# Side-chain substitutions in a minibinder against CopZ

The target is the copper chaperone CopZ from Clostridiaceae.

Target sequence: MKRVLEIEGMHCMGCVRRATEALEGLDGINTARVDLNEKSAVVDMETEVSEDLLRAALKNVALELVAVKEKKSIFG

Starting minibinder: SSREEAKRLLDEMARIAARLAELAKRLSPEEADRRADEAIREMARRFRGLKFMPSEEEQELFIEDASEYFWAAVRKKKPPDPEMLQKFYDFLDQ

Co-folded model of the target and the binder:
């Protein structure tokens, strides 16, 4: 399952790298594609990862989780 | 037809992803991401030029899903999963 995370505080590629590592370090997340320009990340979850865990991981790298949304797909 | 052209473009995208996934084994993560982003933007532009869906929204969702799949393969340093590619082909045949 995929989620879109809206993230505040990303200003450079160093932030993108740290966000990617923080999110991918969580149990249940396969990959995180972080986009500086969109201020967002698409995460692929093998298992449900709570919003609280996502927020904590991002806070550890000085980033704020603003929203979590279901990712729409052509496959439903 | 534009749907047939989209299938050929998907084939090309899969081949590019496979080559970049292999190259990524020898690149820094930053350089691999940069090359993947470049290739994805180019392929997305080519898909948009085909106008292969009646709805612009559906077309954009297809492009986004395919782009994510392309990116994930490069990130994992493995060719795109054939089973997933077949789902994209099947969608285009509807």
């Amino acid at each position: 399952m995929k989620r879109v995370l809206e993230i505040e505080g990303m200003h450079c590629m160093g932030c993108v790298r740290r966000a990617t590592e923080a999110l991918e370090g969580l149990d249940g997340i396969n990959t995180a594609r972080v986009d500086l320009n969109e201020k967002s990340a698409v995460v692929d979850m093998e298992t449900e990862v709570s919003e609280d865990l996502l927020r904590a991981a991002l806070k550890n790298v000085a980033l704020e989780l603003v929203a979590v949304k279901e990712k729409k797909s052509i496959f439903g | 037809s534009s749907r047939e052209e989209a299938k050929r473009l998907l084939d090309e995208m899969a081949r590019i992803a496979a080559r970049l996934a292999e190259l990524a084994k020898r690149l820094s993560p930053e350089e691999a991401d940069r090359r993947a982003d470049e290739a994805i933007r180019e392929m997305a532009r080519r898909f948009r030029g085909l106008k292969f869906m009646p709805s612009e929204e559906e077309q954009e969702l297809f492009i986004e899903d395919a782009s994510e799949y392309f990116w994930a393969a490069v990130r994992k340093k493995k060719p795109p999963d054939p089973e997933m590619l077949q789902k994209f082909y099947d969608f285009l045949d509807q």

However plausible they look, the structures and binding effects here are all computed, not measured.

## Round 1: Phe91→Tyr

Should Phe91→Tyr go into affinity maturation? It is optional, since predicted binding is about the same. In the binder's fourth helix, Phe91 rests against target Ile74. Tyrosine keeps that contact and also reaches target Phe75, to no evident benefit. The starting design remains the template, the best design so far, on which each substitution is made.

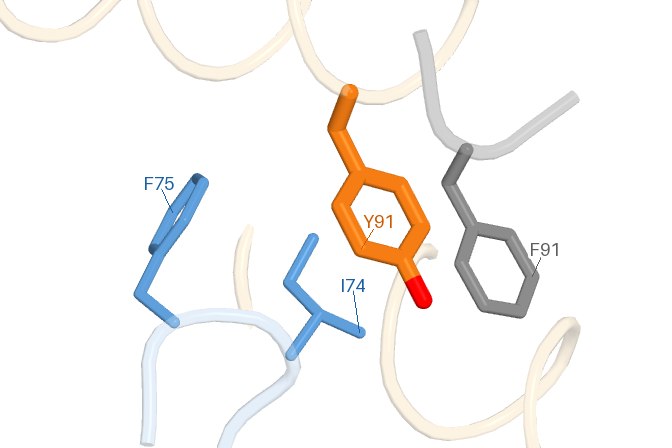
Phe91→Tyr beside target Ile74 and Phe75, with the old side chain gray, the new one orange and target residues blue. Dashes in these pictures mark polar contacts in a single prediction; the discussion ignores those that don't recur across predictions.

## Round 2: Leu61→His

Would you expect Leu61→His to help the binder engage CopZ? No, it is predicted to hinder engagement. Leu61, in the third helix, lies against target Lys72, and with histidine the complex cannot be modelled reliably. Leucine probably suits the greasy stem of the lysine better than a polar ring does.

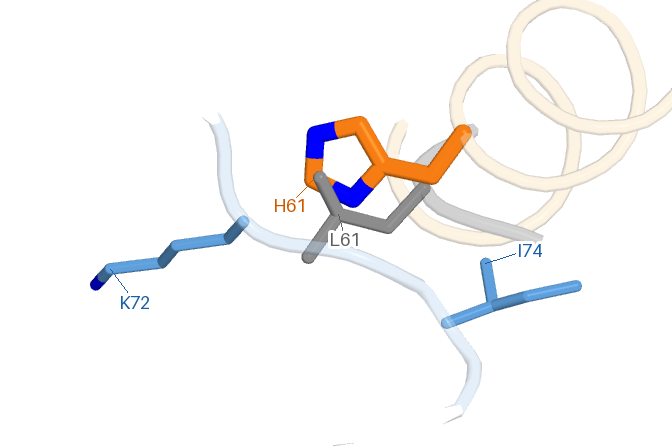
Leu61→His with target Lys72 and Ile74.

## Round 3: Trp71→Arg

True or false: relative to the template, Trp71→Arg would favor binding. False; it is predicted to disfavor it. The binder's third helix lays Trp71 against target Arg33, and a broad aromatic ring is a good partner for arginine. The variant has no dependable binding arrangement, plausibly because that surface is gone.

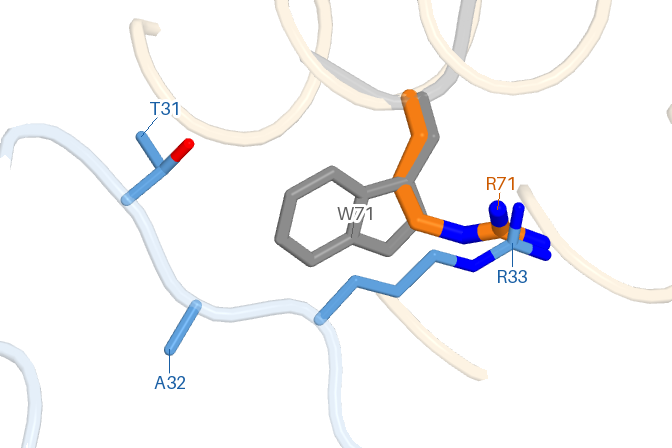
Trp71→Arg, laid onto the earlier design's pose, with target Thr31, Ala32 and Arg33.

## Round 4: Glu64→Ile

Is Glu64→Ile tolerated without loss of affinity? No, predicted affinity drops. Glu64, also in the third helix, forms a salt bridge with target Lys71. Isoleucine has no charge to offer the lysine, which may be why this variant's placement on CopZ becomes uncertain.

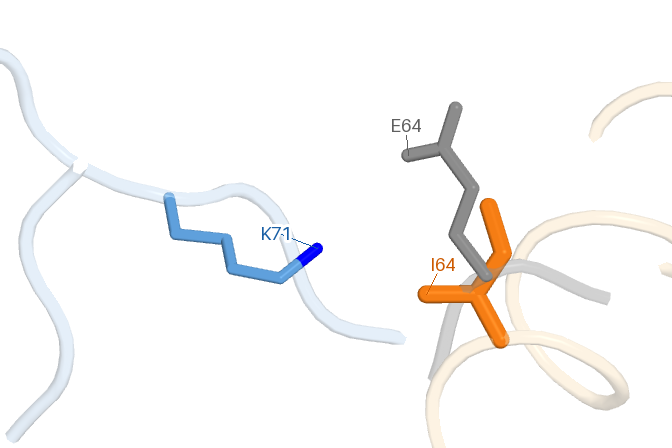
Leaving out the rest of the interface, this view shows Glu64→Ile with target Lys71.

## Round 5: Leu61→Glu

Where does Leu61→Glu belong: stronger binder, weaker binder or no change? Weaker binder, by prediction. Glutamate could in principle pair with target Lys72, but no convincing complex emerges. With two polar replacements faring worse, leucine's nonpolar contact looks like what counts here.

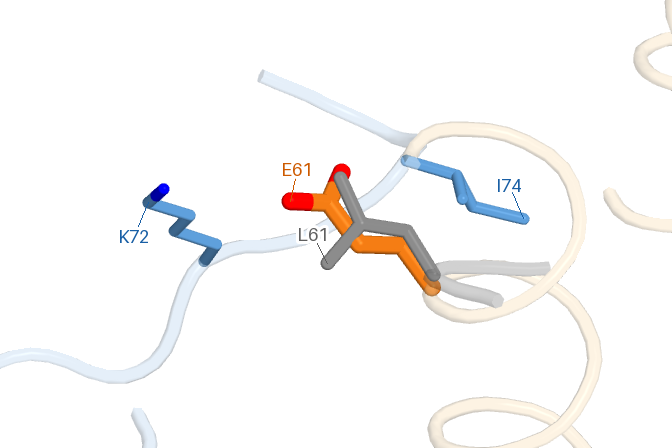
Leu61→Glu with target Lys72 and Ile74.

## Round 6: Asp65→Tyr

Does Asp65→Tyr deserve a place in affinity maturation? No; it seems to undermine predicted binding severely. From the third helix, Asp65 forms a salt bridge with target Lys71, hydrogen-bonds to Ser73 and the backbone of Ile74, and nestles against those last two residues. A bulky, neutral tyrosine is unlikely to reproduce this network, and the model finds no secure way to dock it.

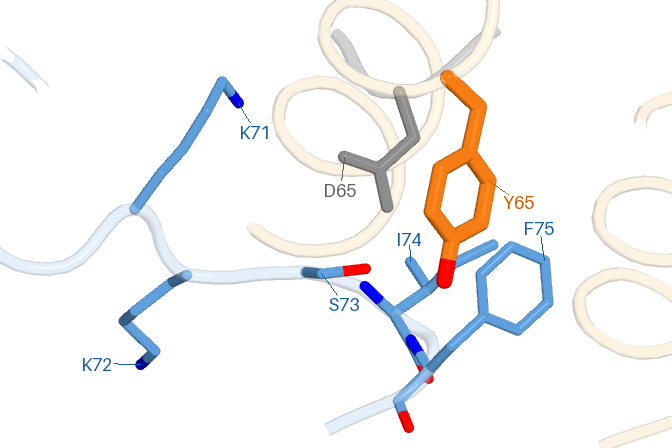
Asp65→Tyr, laid onto the earlier design's pose, with the target stretch from Lys71 to Phe75.

## Round 7: Trp71→Ile

Would you expect Trp71→Ile to improve engagement? No, the model expects it to get in the way. Isoleucine is hydrophobic, but it lacks the flat face that tryptophan presents to target Arg33, and the bound arrangement is left in doubt. Greasiness alone is apparently not enough.

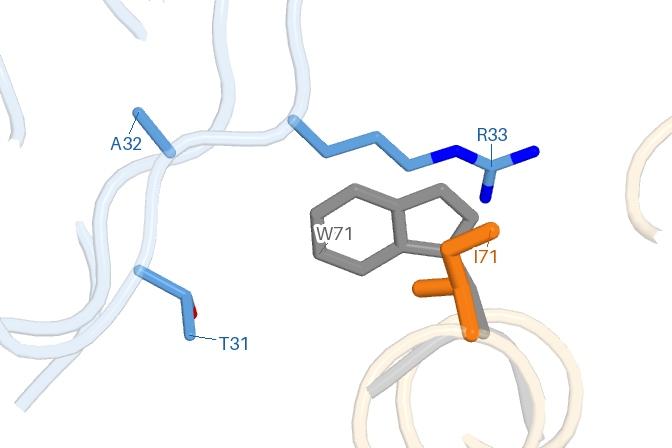
Trp71→Ile, superimposed on the earlier design's pose, with target Thr31, Ala32 and Arg33.

## Round 8: Asp65→Asn

True or false: Asp65→Asn would favor binding over the template. False; predicted binding is far worse. Asparagine is nearly the same shape as aspartate, yet it too yields no trustworthy complex. Tyrosine's bulk therefore cannot be the whole story. The target loop around Lys71, Ser73 and Ile74 probably needs the carboxylate, both for its charge and as a hydrogen-bond acceptor.

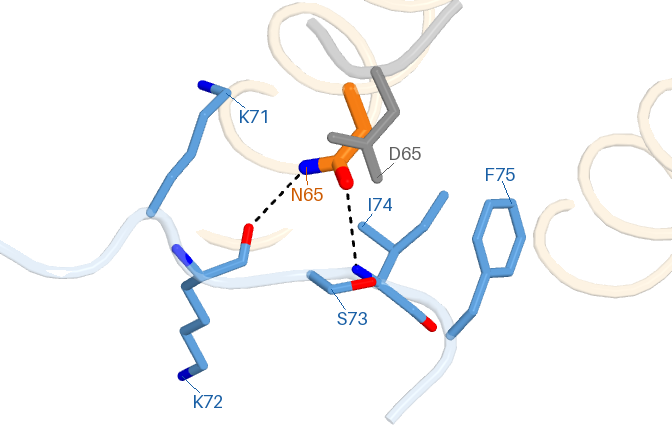
Asp65→Asn with target Lys71, Lys72, Ser73, Ile74 and Phe75.

## Round 9: Ile40→Tyr

Can the binder take Ile40→Tyr without losing affinity? No, computed affinity falls. Ile40 sits in the second helix and only grazes target Arg33. The tyrosine variant cannot be placed with confidence, and so faint an original contact does not explain why.

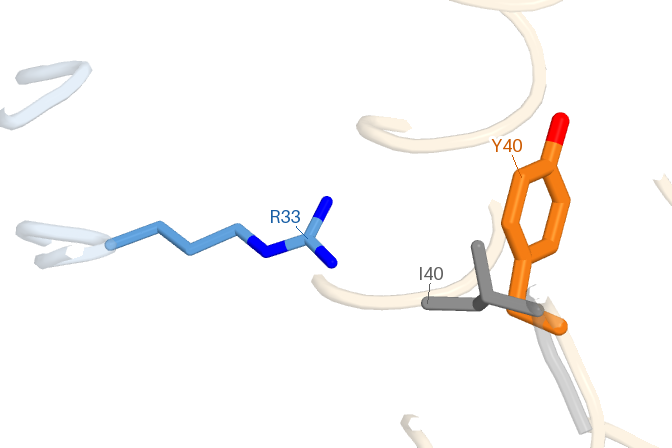
Ile40→Tyr, laid onto the earlier design's pose, with target Arg33.

## Round 10: Arg75→His

Is Arg75→His a stronger binder, a weaker binder or no change? A much stronger binder, the prediction says. In the binder's third helix, Arg75 forms a salt bridge with Glu24 on a target helix. Histidine hydrogen-bonds to that glutamate instead and presses against both it and target Thr31, while binder Lys76 also comes to rest on Thr31.

A compact ring seems to fit here more snugly than a long, flexible arginine, enough to outweigh the salt bridge. The His75 design becomes the template.

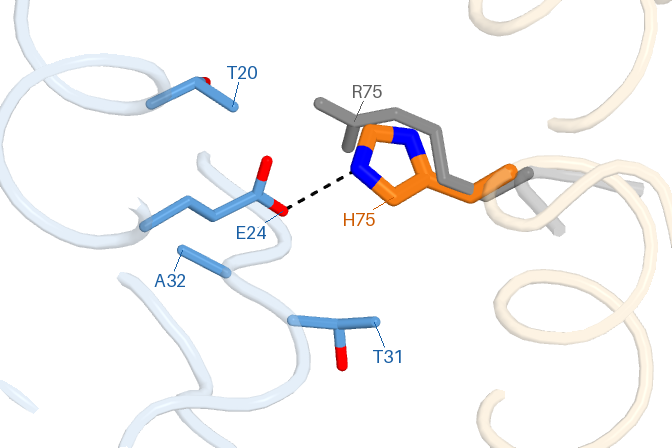
Arg75→His with target Thr20, Glu24, Thr31 and Ala32.

## Round 11: Trp71→Tyr

Should Trp71→Tyr go forward into affinity maturation? No; modelled binding suffers badly. In the new template, Trp71 covers target Ala32 and Arg33, whereas tyrosine reaches only Arg33. Binder Glu68 loses its salt bridge to Arg33, and His75 loses touch with target Thr31. New salt bridges from binder Asp65 and Glu68 to target Lys2 do not compensate. Even another aromatic seems unable to replace tryptophan's larger ring system.

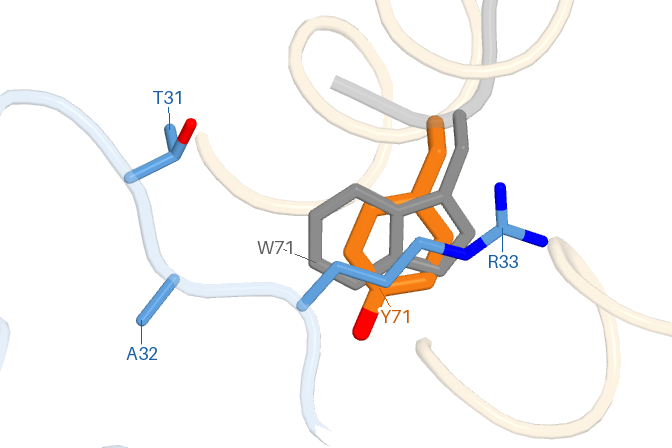
Trp71→Tyr with target Thr31, Ala32 and Arg33.

## Round 12: Glu64→Asp

Would you expect Glu64→Asp to help the binder engage its target? No, predicted engagement is essentially unaffected. Aspartate is one carbon shorter but keeps the salt bridge to target Lys71, whose flexible side chain can presumably make up the distance. The template keeps Glu64.

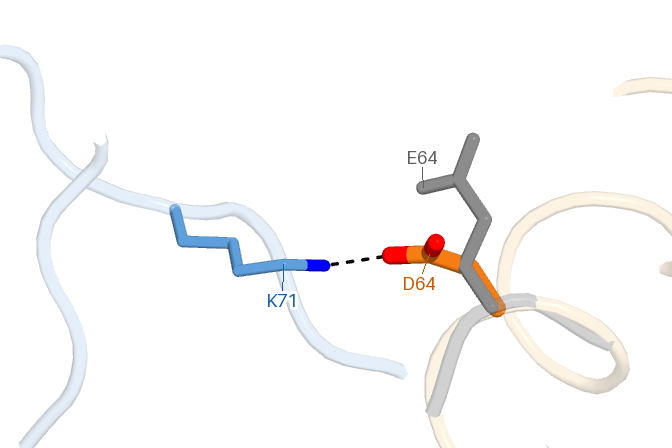
Glu64→Asp with target Lys71.

## Round 13: Ala72→Leu

True or false: compared with the template, Ala72→Leu would favor binding. False; it is predicted to disfavor it strongly. Binder Ala72, in the third helix, just brushes target Thr31, and leucine does no more. Meanwhile, binder His75 loses its packing against target Glu24 and Thr31, and binder Glu68 swaps Arg33 for the target's Lys2 and Lys71. The extra bulk may nudge the helix out of its close fit.

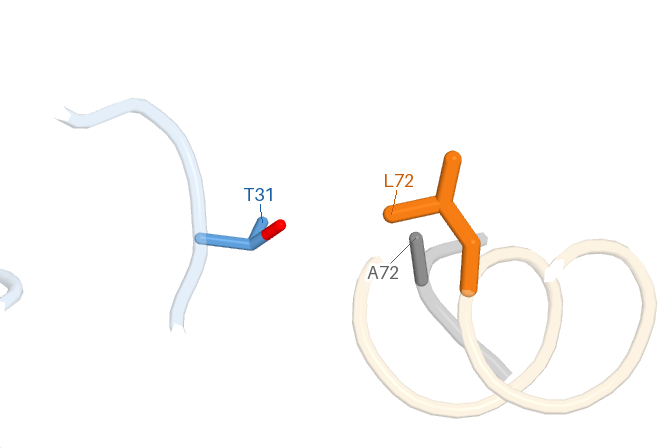
Ala72→Leu with target Thr31.

## Round 14: Glu64→Arg

Is Glu64→Arg tolerated with affinity intact? No, the model predicts a loss. The salt bridge to target Lys71 disappears, and arginine finds no lasting partner. Binder Glu68 again leaves Arg33 for target Lys2 and Lys71. Since aspartate holds up while isoleucine and arginine do not, position 64 appears to need negative charge more than a particular length.

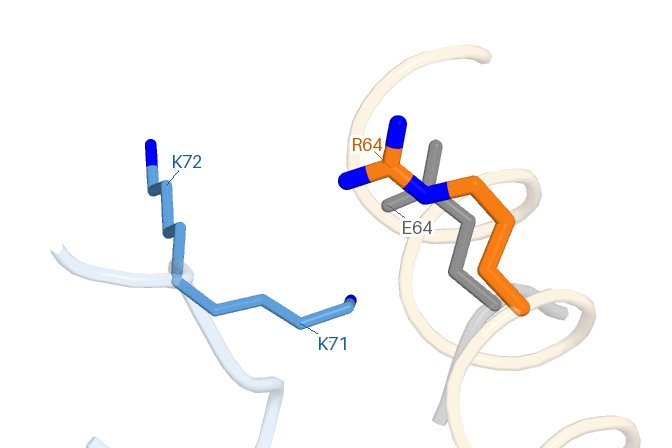
Glu64→Arg with target Lys71 and Lys72.

## Round 15: Glu30→Asn

Which bin fits Glu30→Asn: stronger, weaker or no change? No real change in predicted binding. Glu30, in the binder's second helix, leans on target Arg17 and forms a salt bridge with it, while asparagine hardly reaches it. Elsewhere, binder Glu57 gains a bridge to target Lys72. Either the Arg17 pairing matters little or the new one offsets it. Glu30 stays in the template.

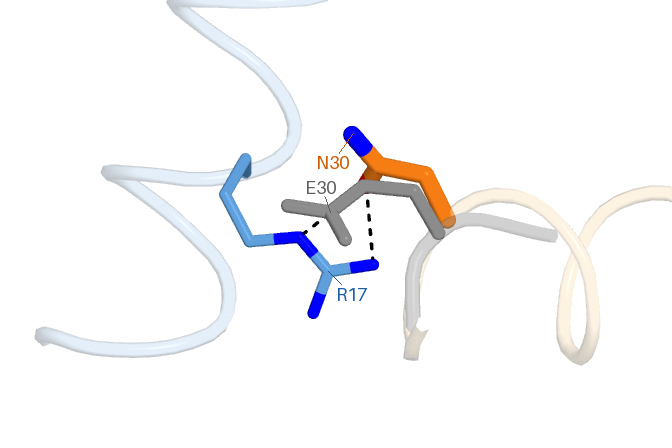
Glu30→Asn with target Arg17.

## Round 16: Trp71→Glu

Is Trp71→Glu one to take into affinity maturation? No; it is predicted to weaken binding sharply. An acid might seem a natural match for target Arg33, but it gives up tryptophan's contact with Ala32 and Arg33, and no reliable complex results. All four replacements tried here suggest that the broad ring is what matters.

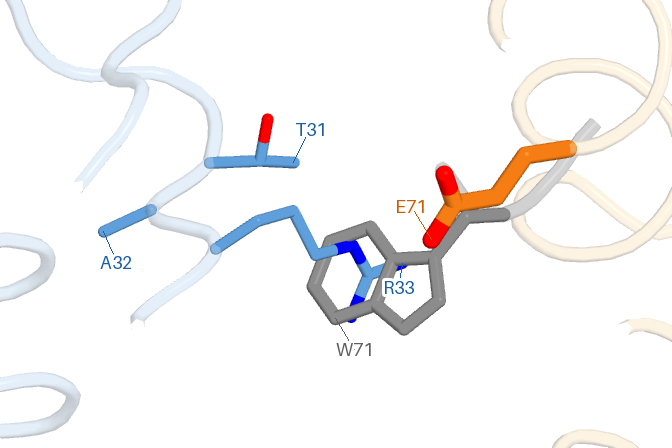
Trp71→Glu with target Thr31, Ala32 and Arg33.

## Round 17: Phe88→Leu

Would you expect Phe88→Leu to aid engagement? No, the prediction is that it hinders it. From the fourth helix, Phe88 spans target Ile74 and Phe75, while the smaller leucine holds only Phe75. Binder Glu57 and Asp65 gain salt bridges to target Lys72 and Lys71, respectively, but these apparently cannot make up for the lost hydrophobic cover.

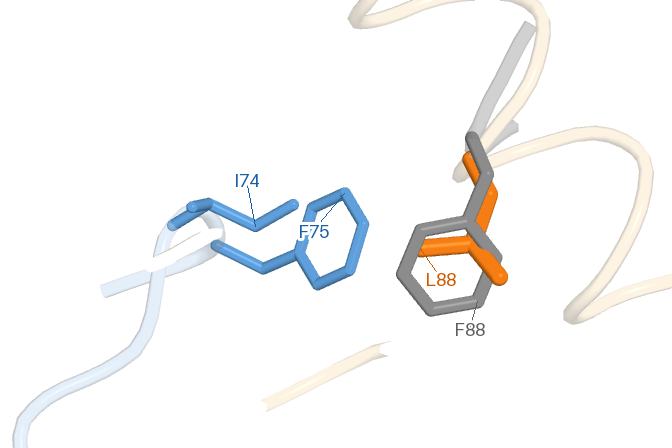
Phe88→Leu with target Ile74 and Phe75.

## Round 18: Glu68→Phe

True or false: relative to the template, Glu68→Phe would favor binding. True, according to the prediction. Glu68, in the third helix, forms a salt bridge with target Arg33 and touches Val42. Phenylalanine gives up the bridge but lies across Lys2, Thr31, Arg33, Val42 and Asp44 on the target's sheet.

Binder Asp65 gains a salt bridge to target Lys2, and Glu57 one to Lys72. Binder Trp71 picks up target Thr31, as His75 and Lys76 stop packing against it. Covering the sheet with a ring seems worth more than a charge pair that changed partners readily in earlier variants. This substitution is kept.

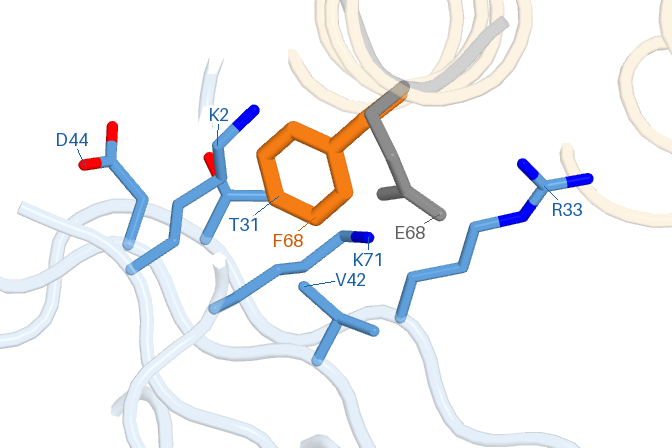
Glu68→Phe with target Lys2, Thr31, Arg33, Val42, Asp44 and Lys71.

## What CopZ wants from a binder

The best design combines Arg75→His and Glu68→Phe. It is predicted to bind far better than the starting design, with a confidently modelled interface.

Final minibinder: SSREEAKRLLDEMARIAARLAELAKRLSPEEADRRADEAIREMARRFRGLKFMPSEEEQELFIEDASFYFWAAVHKKKPPDPEMLQKFYDFLDQ

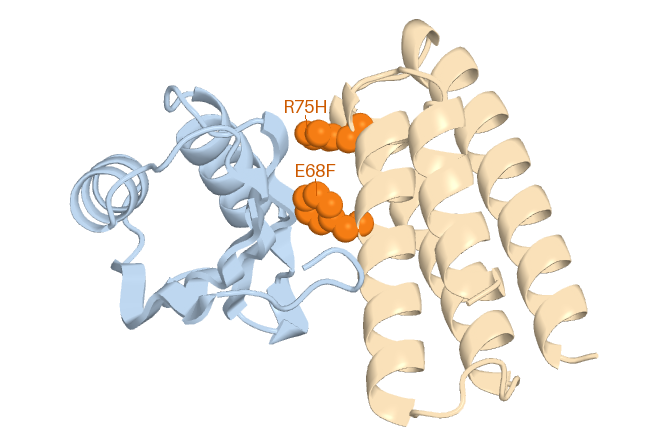
The whole final complex, with the target pale blue, the binder pale orange and the side chains that differ from the start as orange spheres.

The predictions favor a third helix that lays rings against the target: Phe68 and Trp71 over the sheet around Thr31 and Arg33, and His75 hydrogen-bonded to target Glu24. Between them, binder position 72 does better as a small alanine than as leucine.

Along the target loop from Lys71 to Phe75, they favor a mix of acids and hydrophobes. The binder needs aspartate at 65 for target Ser73 and the Ile74 backbone, either acid at 64 for Lys71, and leucine at 61 against Lys72. Binder Phe88 covers target Ile74 and Phe75, with phenylalanine or tyrosine equally acceptable at 91.

The predictions argue against replacing binder Trp71, removing the negative charge at 64 or 65, making 61 polar, shrinking 88, or adding bulk at 40 or 72. Nor is a salt bridge always the best use of a position: both predicted gains come from trading one for a closely packed ring.